Designing an antibody against a PA2169 family helical bundle

The target is a PA2169 family four-helix-bundle protein from Acidipila sp. EB88, possibly one domain of it. The site spans several helices and adjoining loops, mixing charged and nonpolar side chains.

Target: MAENIDHEKVKATLSKLVDVLKDSHKGFTELGKHIKDEPTRLFFLKETQERANFAGELENELHRLGVADVHQSGMVSGTLHRAWGELKANLGGGDHALLATAEQGEDVAKKAYKLALEEHLPADIRDVLTRQQTHIVASHDRVRDLRDAKVSS

Starting antibody Fv: VH: QVQLVQSGAEVKETGESLNISCKVSGNSFYRYDISWVRQMPGNGLEWMGRIALYYNFINYRPSFQGHVTISADKSTSTAYLQWRSLKASDTAMYYCAREDTSPSSSGYFNNGYDIWGQGTMVTVSS VL: EIVMTQSPLTLPVTPGAPASISCRSSQSLERKWWPPRLDWYLQKPGQSPQLLIYLGSIRASGVPDRFSGSGSGTDFTLKISRVEAEDVGVYYCMQGLPNLDFGQGTRLEIK

A model of the two together, with the target as the first chain:
Amino acid sequence: MAENIDHEKVKATLSKLVDVLKDSHKGFTELGKHIKDEPTRLFFLKETQERANFAGELENELHRLGVADVHQSGMVSGTLHRAWGELKANLGGGDHALLATAEQGEDVAKKAYKLALEEHLPADIRDVLTRQQTHIVASHDRVRDLRDAKVSS
Amino acid sequence: QVQLVQSGAEVKETGESLNISCKVSGNSFYRYDISWVRQMPGNGLEWMGRIALYYNFINYRPSFQGHVTISADKSTSTAYLQWRSLKASDTAMYYCAREDTSPSSSGYFNNGYDIWGQGTMVTVSS
Amino acid sequence: EIVMTQSPLTLPVTPGAPASISCRSSQSLERKWWPPRLDWYLQKPGQSPQLLIYLGSIRASGVPDRFSGSGSGTDFTLKISRVEAEDVGVYYCMQGLPNLDFGQGTRLEIK
Repeated sequence: MAENIDHEKVKATLSKLVDVLKDSHKGFTELGKHIKDEPTRLFFLKETQERANFAGELENELHRLGVADVHQSGMVSGTLHRAWGELKANLGGGDHALLATAEQGEDVAKKAYKLALEEHLPADIRDVLTRQQTHIVASHDRVRDLRDAKVSS
Repeated sequence: QVQLVQSGAEVKETGESLNISCKVSGNSFYRYDISWVRQMPGNGLEWMGRIALYYNFINYRPSFQGHVTISADKSTSTAYLQWRSLKASDTAMYYCAREDTSPSSSGYFNNGYDIWGQGTMVTVSS
Repeated sequence: EIVMTQSPLTLPVTPGAPASISCRSSQSLERKWWPPRLDWYLQKPGQSPQLLIYLGSIRASGVPDRFSGSGSGTDFTLKISRVEAEDVGVYYCMQGLPNLDFGQGTRLEIK
């Protein structure tokens, strides 16, 4: 392909998504410790692993573009507030509140991927992000459905 | 079967230019990272820089920045290491090596530099 | 730049005996969710380097199981359970993120 790749745009886009994924990873980890319903807890454990895997895929591409991976702890104050902002307040509120918090976090992740995919990106990067997006949308919908099932019980 | 075939040995004088090549066989040239590695006589391996072919992105070890140029020609599946003005201290064996950046079944992408060229000996006389 | 320090620099070994080579990095190579990007290479006399171990512990295709890699943080080890004559050469560790940094090499010799 003779297309020019804007390396700084790719770095910025992937770095933002890595931060979102790390926050999702933290979110599912912490909420999962408090989920009482076993199938829901196992689902959260799976999502924890999937988000770590997704972050690693994007970090690998960042490394190929010369971005160092050391000392990264994720965006704690900014991104956590936007994606998982009610996490701490809802840890004692039962499974419905935990699922509502997760749904809010997942909705932010969905939006971040939608915006990223509106940018001009190299084909292989678009393929990775599309696959990750598909999973995140399914996860969001599953969280919403589990949340709504708790209300009806 | 990926093979890296390097250009032949070179005998040069200080101040001369030089371009050595690394021709890559195989179908996925654009997905490879190609590194150049120097080995001075009697010494160990020293990474000089890398071209991530998919991104057309070049990363140099700082000590080589400005002294050498790494490039590639995708139409010929060839990577290059170039000097505009050789120094006697450039006398060394030069290797190219590729890392396949394709995802593995385990989800890890750092597969190591598993294929190396045969080396190009460069001798620079003062 | 990450400095990679190997020990010993010369390792004489009786055929059939085990060997162990240490590699220490100047800063941690730990990644939160993935193995450290730490490779081992062997350069036999007169040959190009060849990959033995990548990601700390994974053997490359065709590498005998007498070779194993381990370690974490700043300390990594290559072990050869039974040294054979074909194992003679110089062993290098390398960290690969984002720049590549080789250790100074360990020359394995049969005594």

Numbering is sequential along each chain. Initially, the heavy-chain loops meet the target around H7, R64 and D124, while the light-chain loops reach target K22, G56 and H63. All structures and outcomes here are computed predictions, not measurements. Each round mutates the current lead, and only an improvement carries forward.

1. Does heavy-chain Y108R + light-chain W33F help or harm binding? Result: It is predicted to help greatly, and both mutations stay. In heavy-chain CDR3, Y108 had no steady contact, whereas R108 forms a salt bridge with target E57. In light-chain CDR1, the smaller F33 keeps tryptophan's contacts with target K22, H25, A52 and A55. The charge pairing may explain the gain, though neither mutation is tested alone.

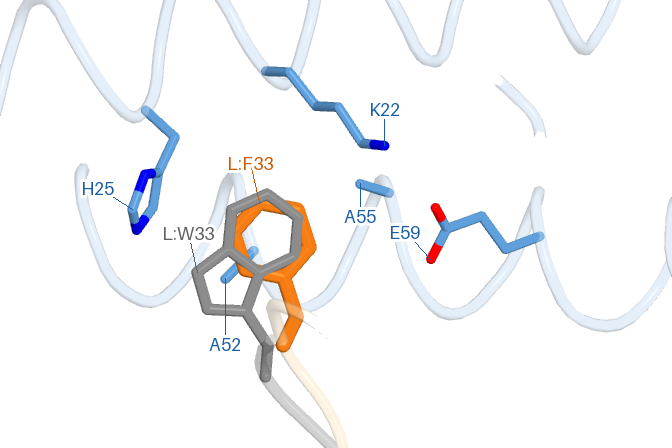
Light-chain W33F, old side chain gray and new orange, with target K22, H25, A52 and A55 in blue. In every panel, a dashed line is a polar contact in that particular model; the discussion ignores those that don't recur across predictions.

2. Would heavy-chain N56Q + light-chain R31Q bind better or worse than the current lead? Result: Far worse, by prediction. Heavy-chain N56 only grazed target H7, while light-chain R31 hydrogen-bonded to target N60. The variant cannot be placed reliably on the target, so its contacts offer no explanation.

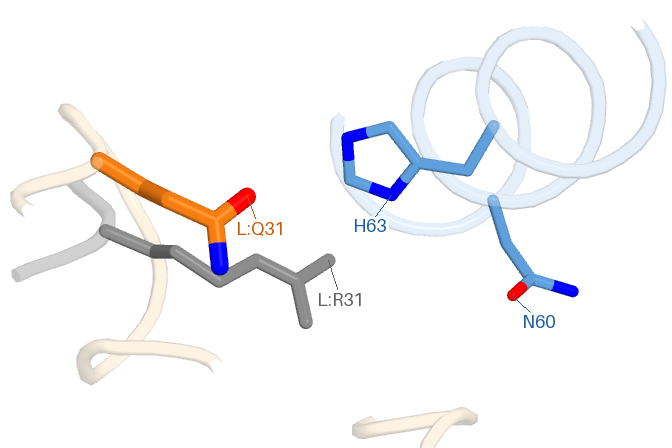
Light-chain R31Q beside target N60 and H63.

3. Does heavy-chain Y54K + light-chain F33Y do anything to binding? Result: Yes, it weakens modelled binding. Y54, in heavy-chain CDR2, rested against target P122 and D124 and hydrogen-bonded to the backbone of A123 and D124. Lysine trades all this for a salt bridge with target E61, probably a poor exchange. Light-chain Y33 keeps phenylalanine's contacts.

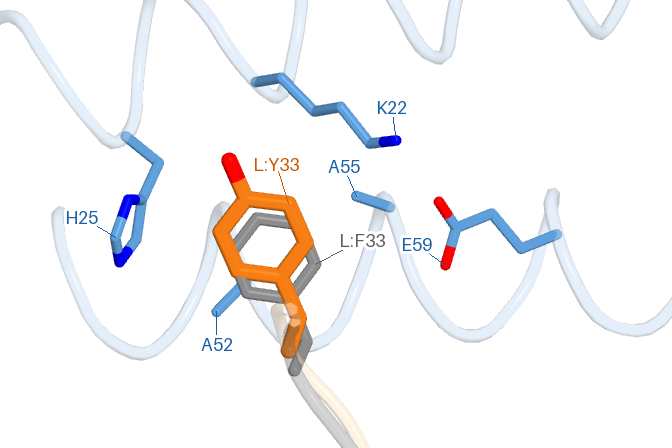
Light-chain F33Y beside target K22, H25, A52 and A55.

4. Is light-chain L97T + L100Y a help or a hindrance? Result: A predicted help, and both CDR3 mutations join the lead. Position 97 moves from target H63 to V70, and Y100 settles against H63, where L100 made no steady contact. Heavy-chain R50 also gains hydrogen bonds to that histidine. The pair seems to enclose it more fully.

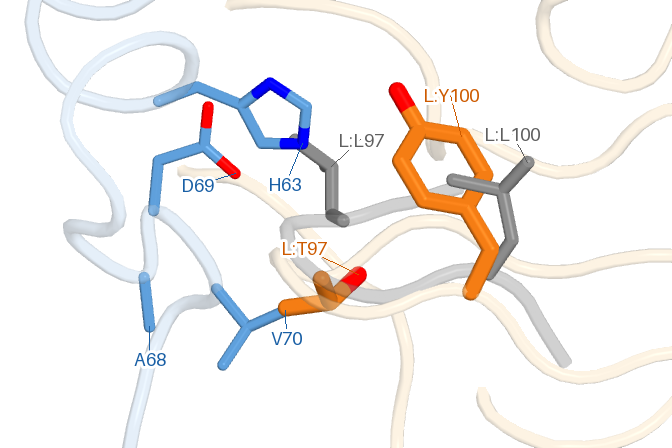
Light-chain L97T + L100Y beside target H63 and V70.

5. If we order heavy-chain T101L + light-chain K32E, should we expect better or worse binding? Result: Better; predicted binding improves, and both are kept. Light-chain K32 lay against target K22, like charge against like, and glutamate makes that a salt bridge. Heavy-chain L101 gives up threonine's hydrogen bond to target R64 but lies against both N60 and R64. Either change could contribute.

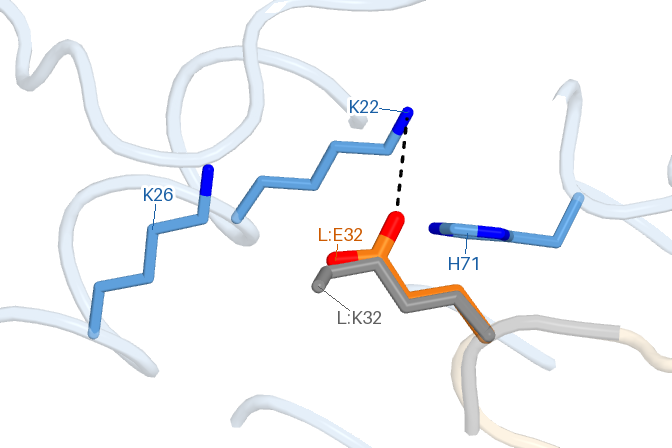
Light-chain K32E beside target K22, K26 and H71.

6. Does heavy-chain Y54W + Y55W change binding at all? Result: Yes, it is computed to weaken it. W55 keeps tyrosine's hydrogen bonds and adds contact with target V10, P122 and I125. W54, however, touches only target D124 and loses the bonds to the backbone. The extra bulk apparently cannot compensate.

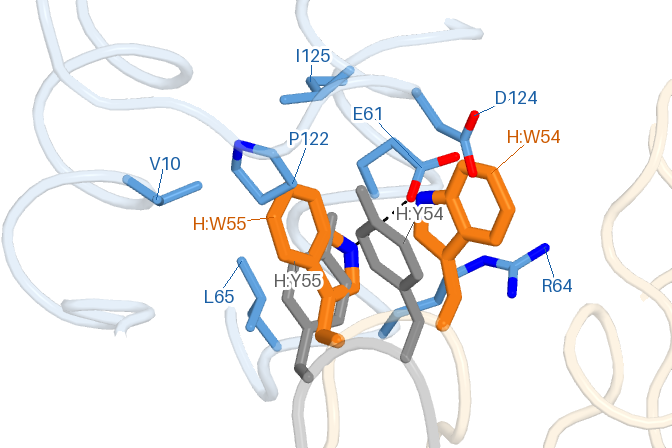
Heavy-chain Y54W + Y55W beside target V10, P122, D124 and I125.

7. Does light-chain T97V + Y100D help or harm? Result: It harms predicted binding. V97 keeps target V70 and adds A68, but short, charged D100 loses tyrosine's packing and hydrogen bond with target H63. Heavy-chain R50 also releases that histidine's backbone. The loosened hold on H63 is the likely cost.

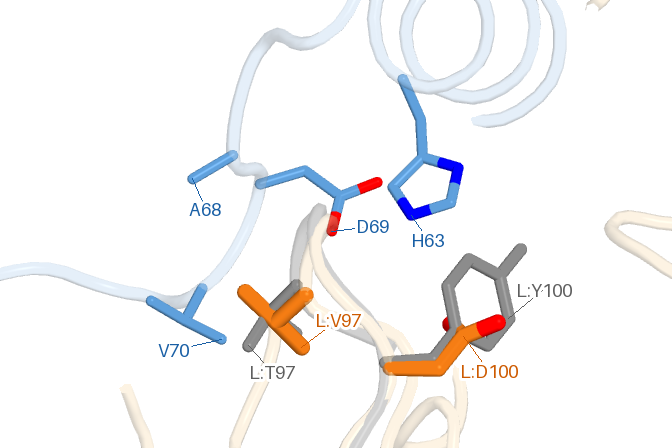
Light-chain T97V + Y100D beside target H63, A68 and V70.

8. Is heavy-chain Y55K + light-chain Y100F a better or worse binder than the current lead? Result: Much worse in the model. Heavy-chain K55 forms salt bridges with target E61 and D124, but loses tyrosine's contact with I5 and brings positive charge near R64. Light-chain F100 no longer holds target H63, suggesting that the missing hydroxyl matters.

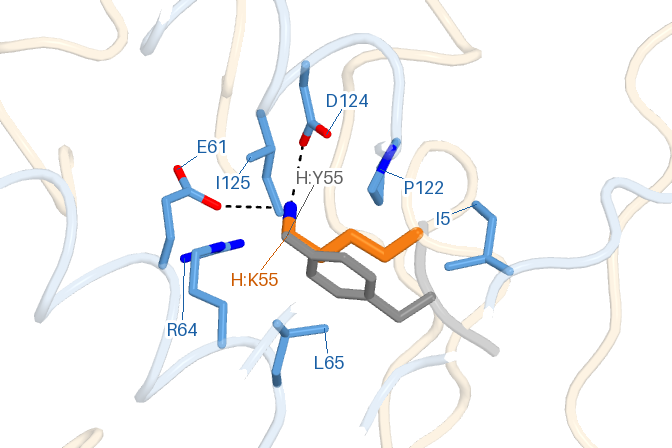
Heavy-chain Y55K beside target I5, E61, R64 and D124.

9. Does heavy-chain F57N + light-chain Y100H affect binding? Result: Yes, predicted binding weakens. Heavy-chain F57, in CDR2, covered target H7, L65 and G66; asparagine keeps only L65, adding a hydrogen bond to the backbone of R64. Light-chain H100 loses steady contact with target H63. Both smaller side chains may leave too much surface uncovered.

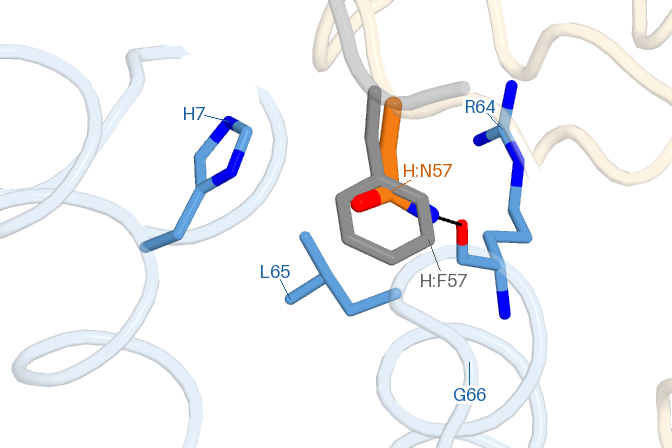
Heavy-chain F57N beside target H7, R64, L65 and G66.

10. Help or harm: heavy-chain Y54E + light-chain E32R? Result: Severe harm is predicted. Heavy-chain E54 pairs with target R64, but loses tyrosine's backbone bonds and sits near negative D124. Light-chain R32 replaces the salt bridge to target K22 with a like-charge encounter. Repulsion plausibly hurts at both places.

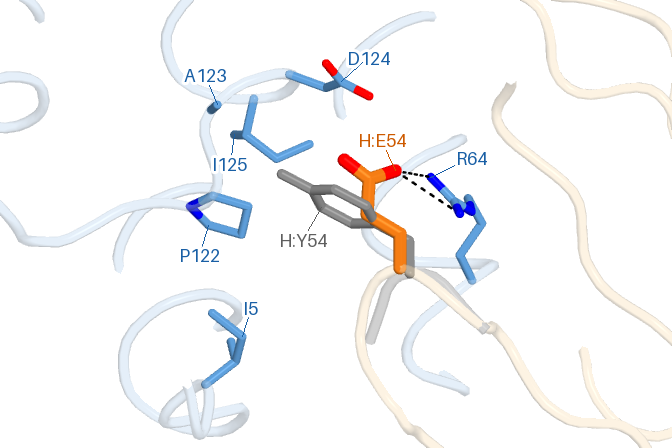
Heavy-chain Y54E beside target R64, A123 and D124.

11. Would heavy-chain Y54I + light-chain Y100W bind better or worse? Result: Worse; computed binding drops. Heavy-chain I54 nestles against target R64, D124 and I125 without tyrosine's bonds to the backbone. Light-chain W100 still touches target H63 but loses the hydrogen bond. Packing alone seems insufficient.

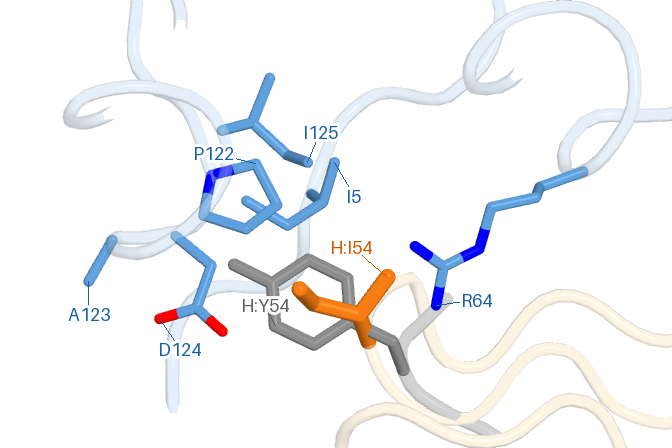
Heavy-chain Y54I beside target R64, D124 and I125.

12. Does heavy-chain Y55K + light-chain R37K make any difference? Result: Yes, it sharply weakens predicted binding. Heavy-chain Y55 lay against target I5, R64 and L65 and hydrogen-bonded to E61. Light-chain R37, in CDR1, linked target N60, H63 and D69, a span lysine may struggle to match. No trustworthy bound arrangement emerges, so the cause remains uncertain.

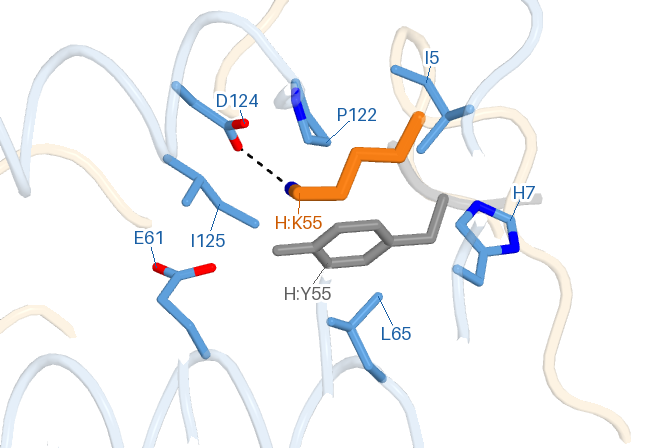
Heavy-chain Y55K beside target I5, E61 and L65.

13. Does light-chain R37Y + P98R help or hurt? Result: It hurts badly in the prediction. Y37 still touches target H63 but loses arginine's hydrogen bond to N60 and salt bridge to D69. P98, in CDR3, fitted along target G66, V67 and A68; arginine keeps only A68. Neighboring contacts with target V70 and H71 vanish too, suggesting that the grip on this loop loosens.

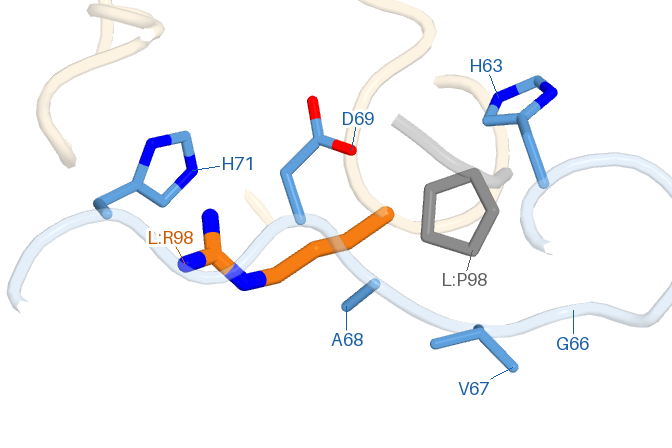
Light-chain P98R beside target G66, V67 and A68.

14. Should we expect heavy-chain Y54K + L101V to bind better or worse? Result: Worse, according to the model. K54 forms salt bridges with target E61 and D124, yet lies near positive R64 and loses tyrosine's backbone bonds. The shorter V101 keeps target R64 but misses N60. New charge pairs again seem unable to replace the original fit.

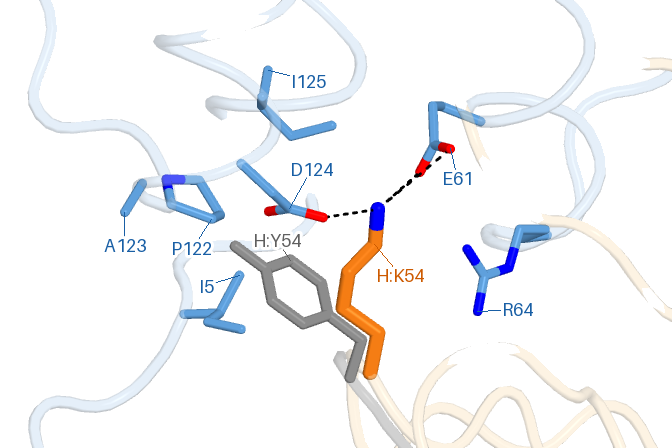
Heavy-chain Y54K beside target E61, R64 and D124.

15. Does heavy-chain F57V + light-chain F33Y do anything to binding? Result: Yes, it is expected to weaken it. Heavy-chain V57 retains target L65 but loses H7 and G66, consistent with this position needing a broad ring. Light-chain Y33 loses target A55, and its hydroxyl gains no bond to the target.

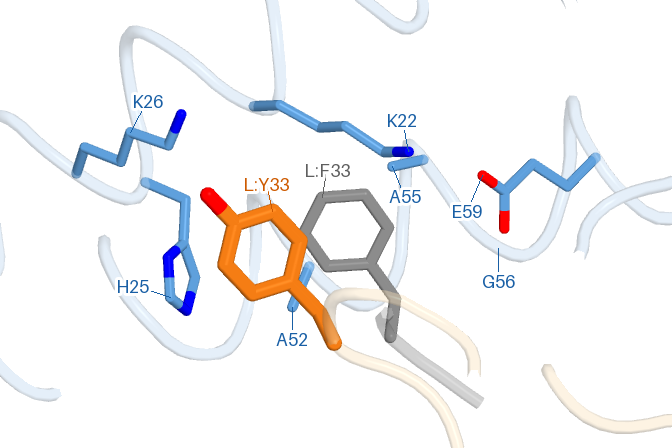
Light-chain F33Y beside target K22, H25, A52 and A55.

16. Is light-chain L29M + R37Q helpful or harmful? Result: Very harmful to predicted binding. L29, in CDR1, only brushed target V70, and methionine makes no steady contact. Shorter, neutral Q37 merely grazes target H63, giving up the bonds to N60 and D69. Losing arginine probably matters more.

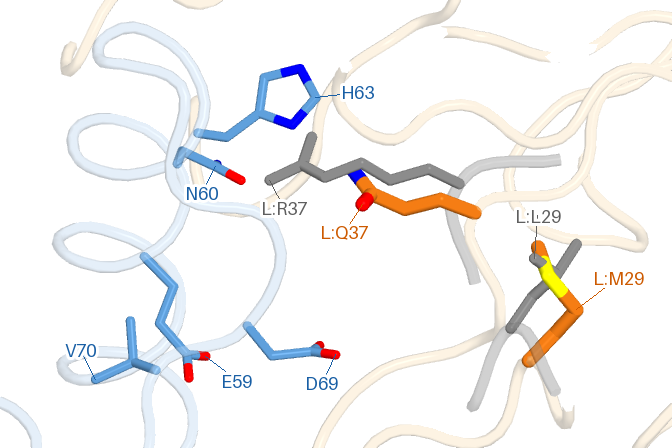
Light-chain L29M + R37Q beside target N60, H63, D69 and V70.

17. Would ordering light-chain R31K + P98W give us better or worse binding? Result: Far worse, by computation. In the current lead, light-chain R31 forms a salt bridge with target D69; lysine instead bonds to the backbone of A68. Bulky W98 touches target A68 and D69 but leaves G66 and V67. Light-chain E30 also loses its backbone bond to target H71, hinting at a displaced loop.

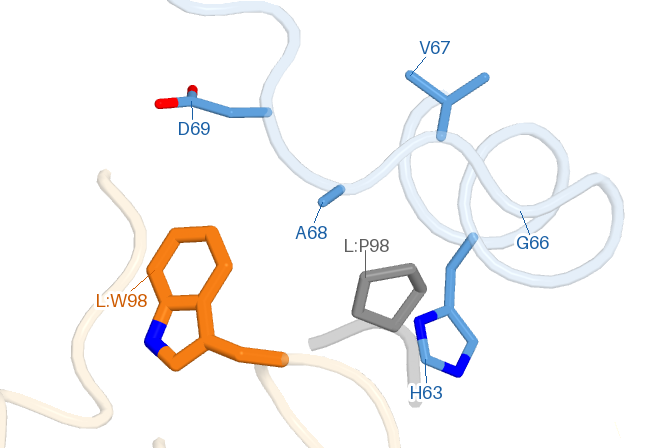
Light-chain P98W beside target G66, V67, A68 and D69.

The best design comes from round 5, carrying heavy-chain T101L + Y108R and light-chain K32E + W33F + L97T + L100Y. Its predicted binding is far better than the start's, and its interface is modelled with confidence, although heavy-chain R108 is no longer among its listed contacts.

Final design: VH: QVQLVQSGAEVKETGESLNISCKVSGNSFYRYDISWVRQMPGNGLEWMGRIALYYNFINYRPSFQGHVTISADKSTSTAYLQWRSLKASDTAMYYCAREDLSPSSSGRFNNGYDIWGQGTMVTVSS VL: EIVMTQSPLTLPVTPGAPASISCRSSQSLEREFWPPRLDWYLQKPGQSPQLLIYLGSIRASGVPDRFSGSGSGTDFTLKISRVEAEDVGVYYCMQGTPNYDFGQGTRLEIK

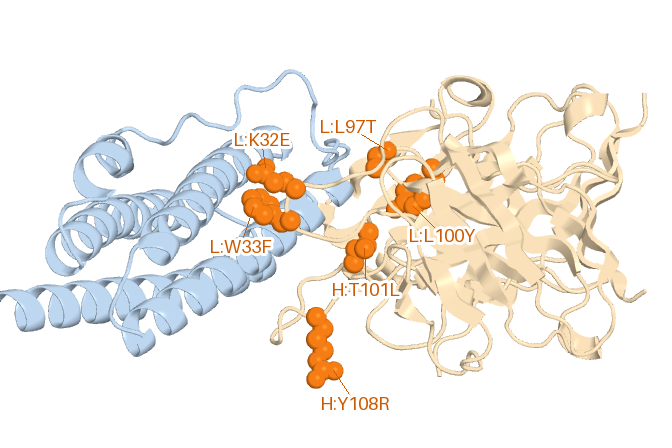
The final complex, with the target pale blue, the binder pale orange and side chains that differ from the start as orange spheres.

What does this target want? Since mutations came in pairs, individual preferences are inferences. On the heavy-chain side, the predictions favor Y54 for bonding to the backbone of target A123 and D124, aromatic rings at 55 and 57 around target L65, and leucine at 101 against target N60 and R64. Heavy-chain R31 and D33 supply opposite charges for target D124 and R64 throughout the successive leads.

On the light-chain side, they favor an acid at 32 facing target K22, phenylalanine at 33 beside target H25, and arginines at 31 and 37 for target D69. They also favor compact T97 and P98 along the target's G66–V70 loop, and Y100 both touching and hydrogen-bonding to target H63. They argue against placing like charges together, putting bulk in place of that proline, or trading a well-fitted tyrosine for a salt bridge or extra packing.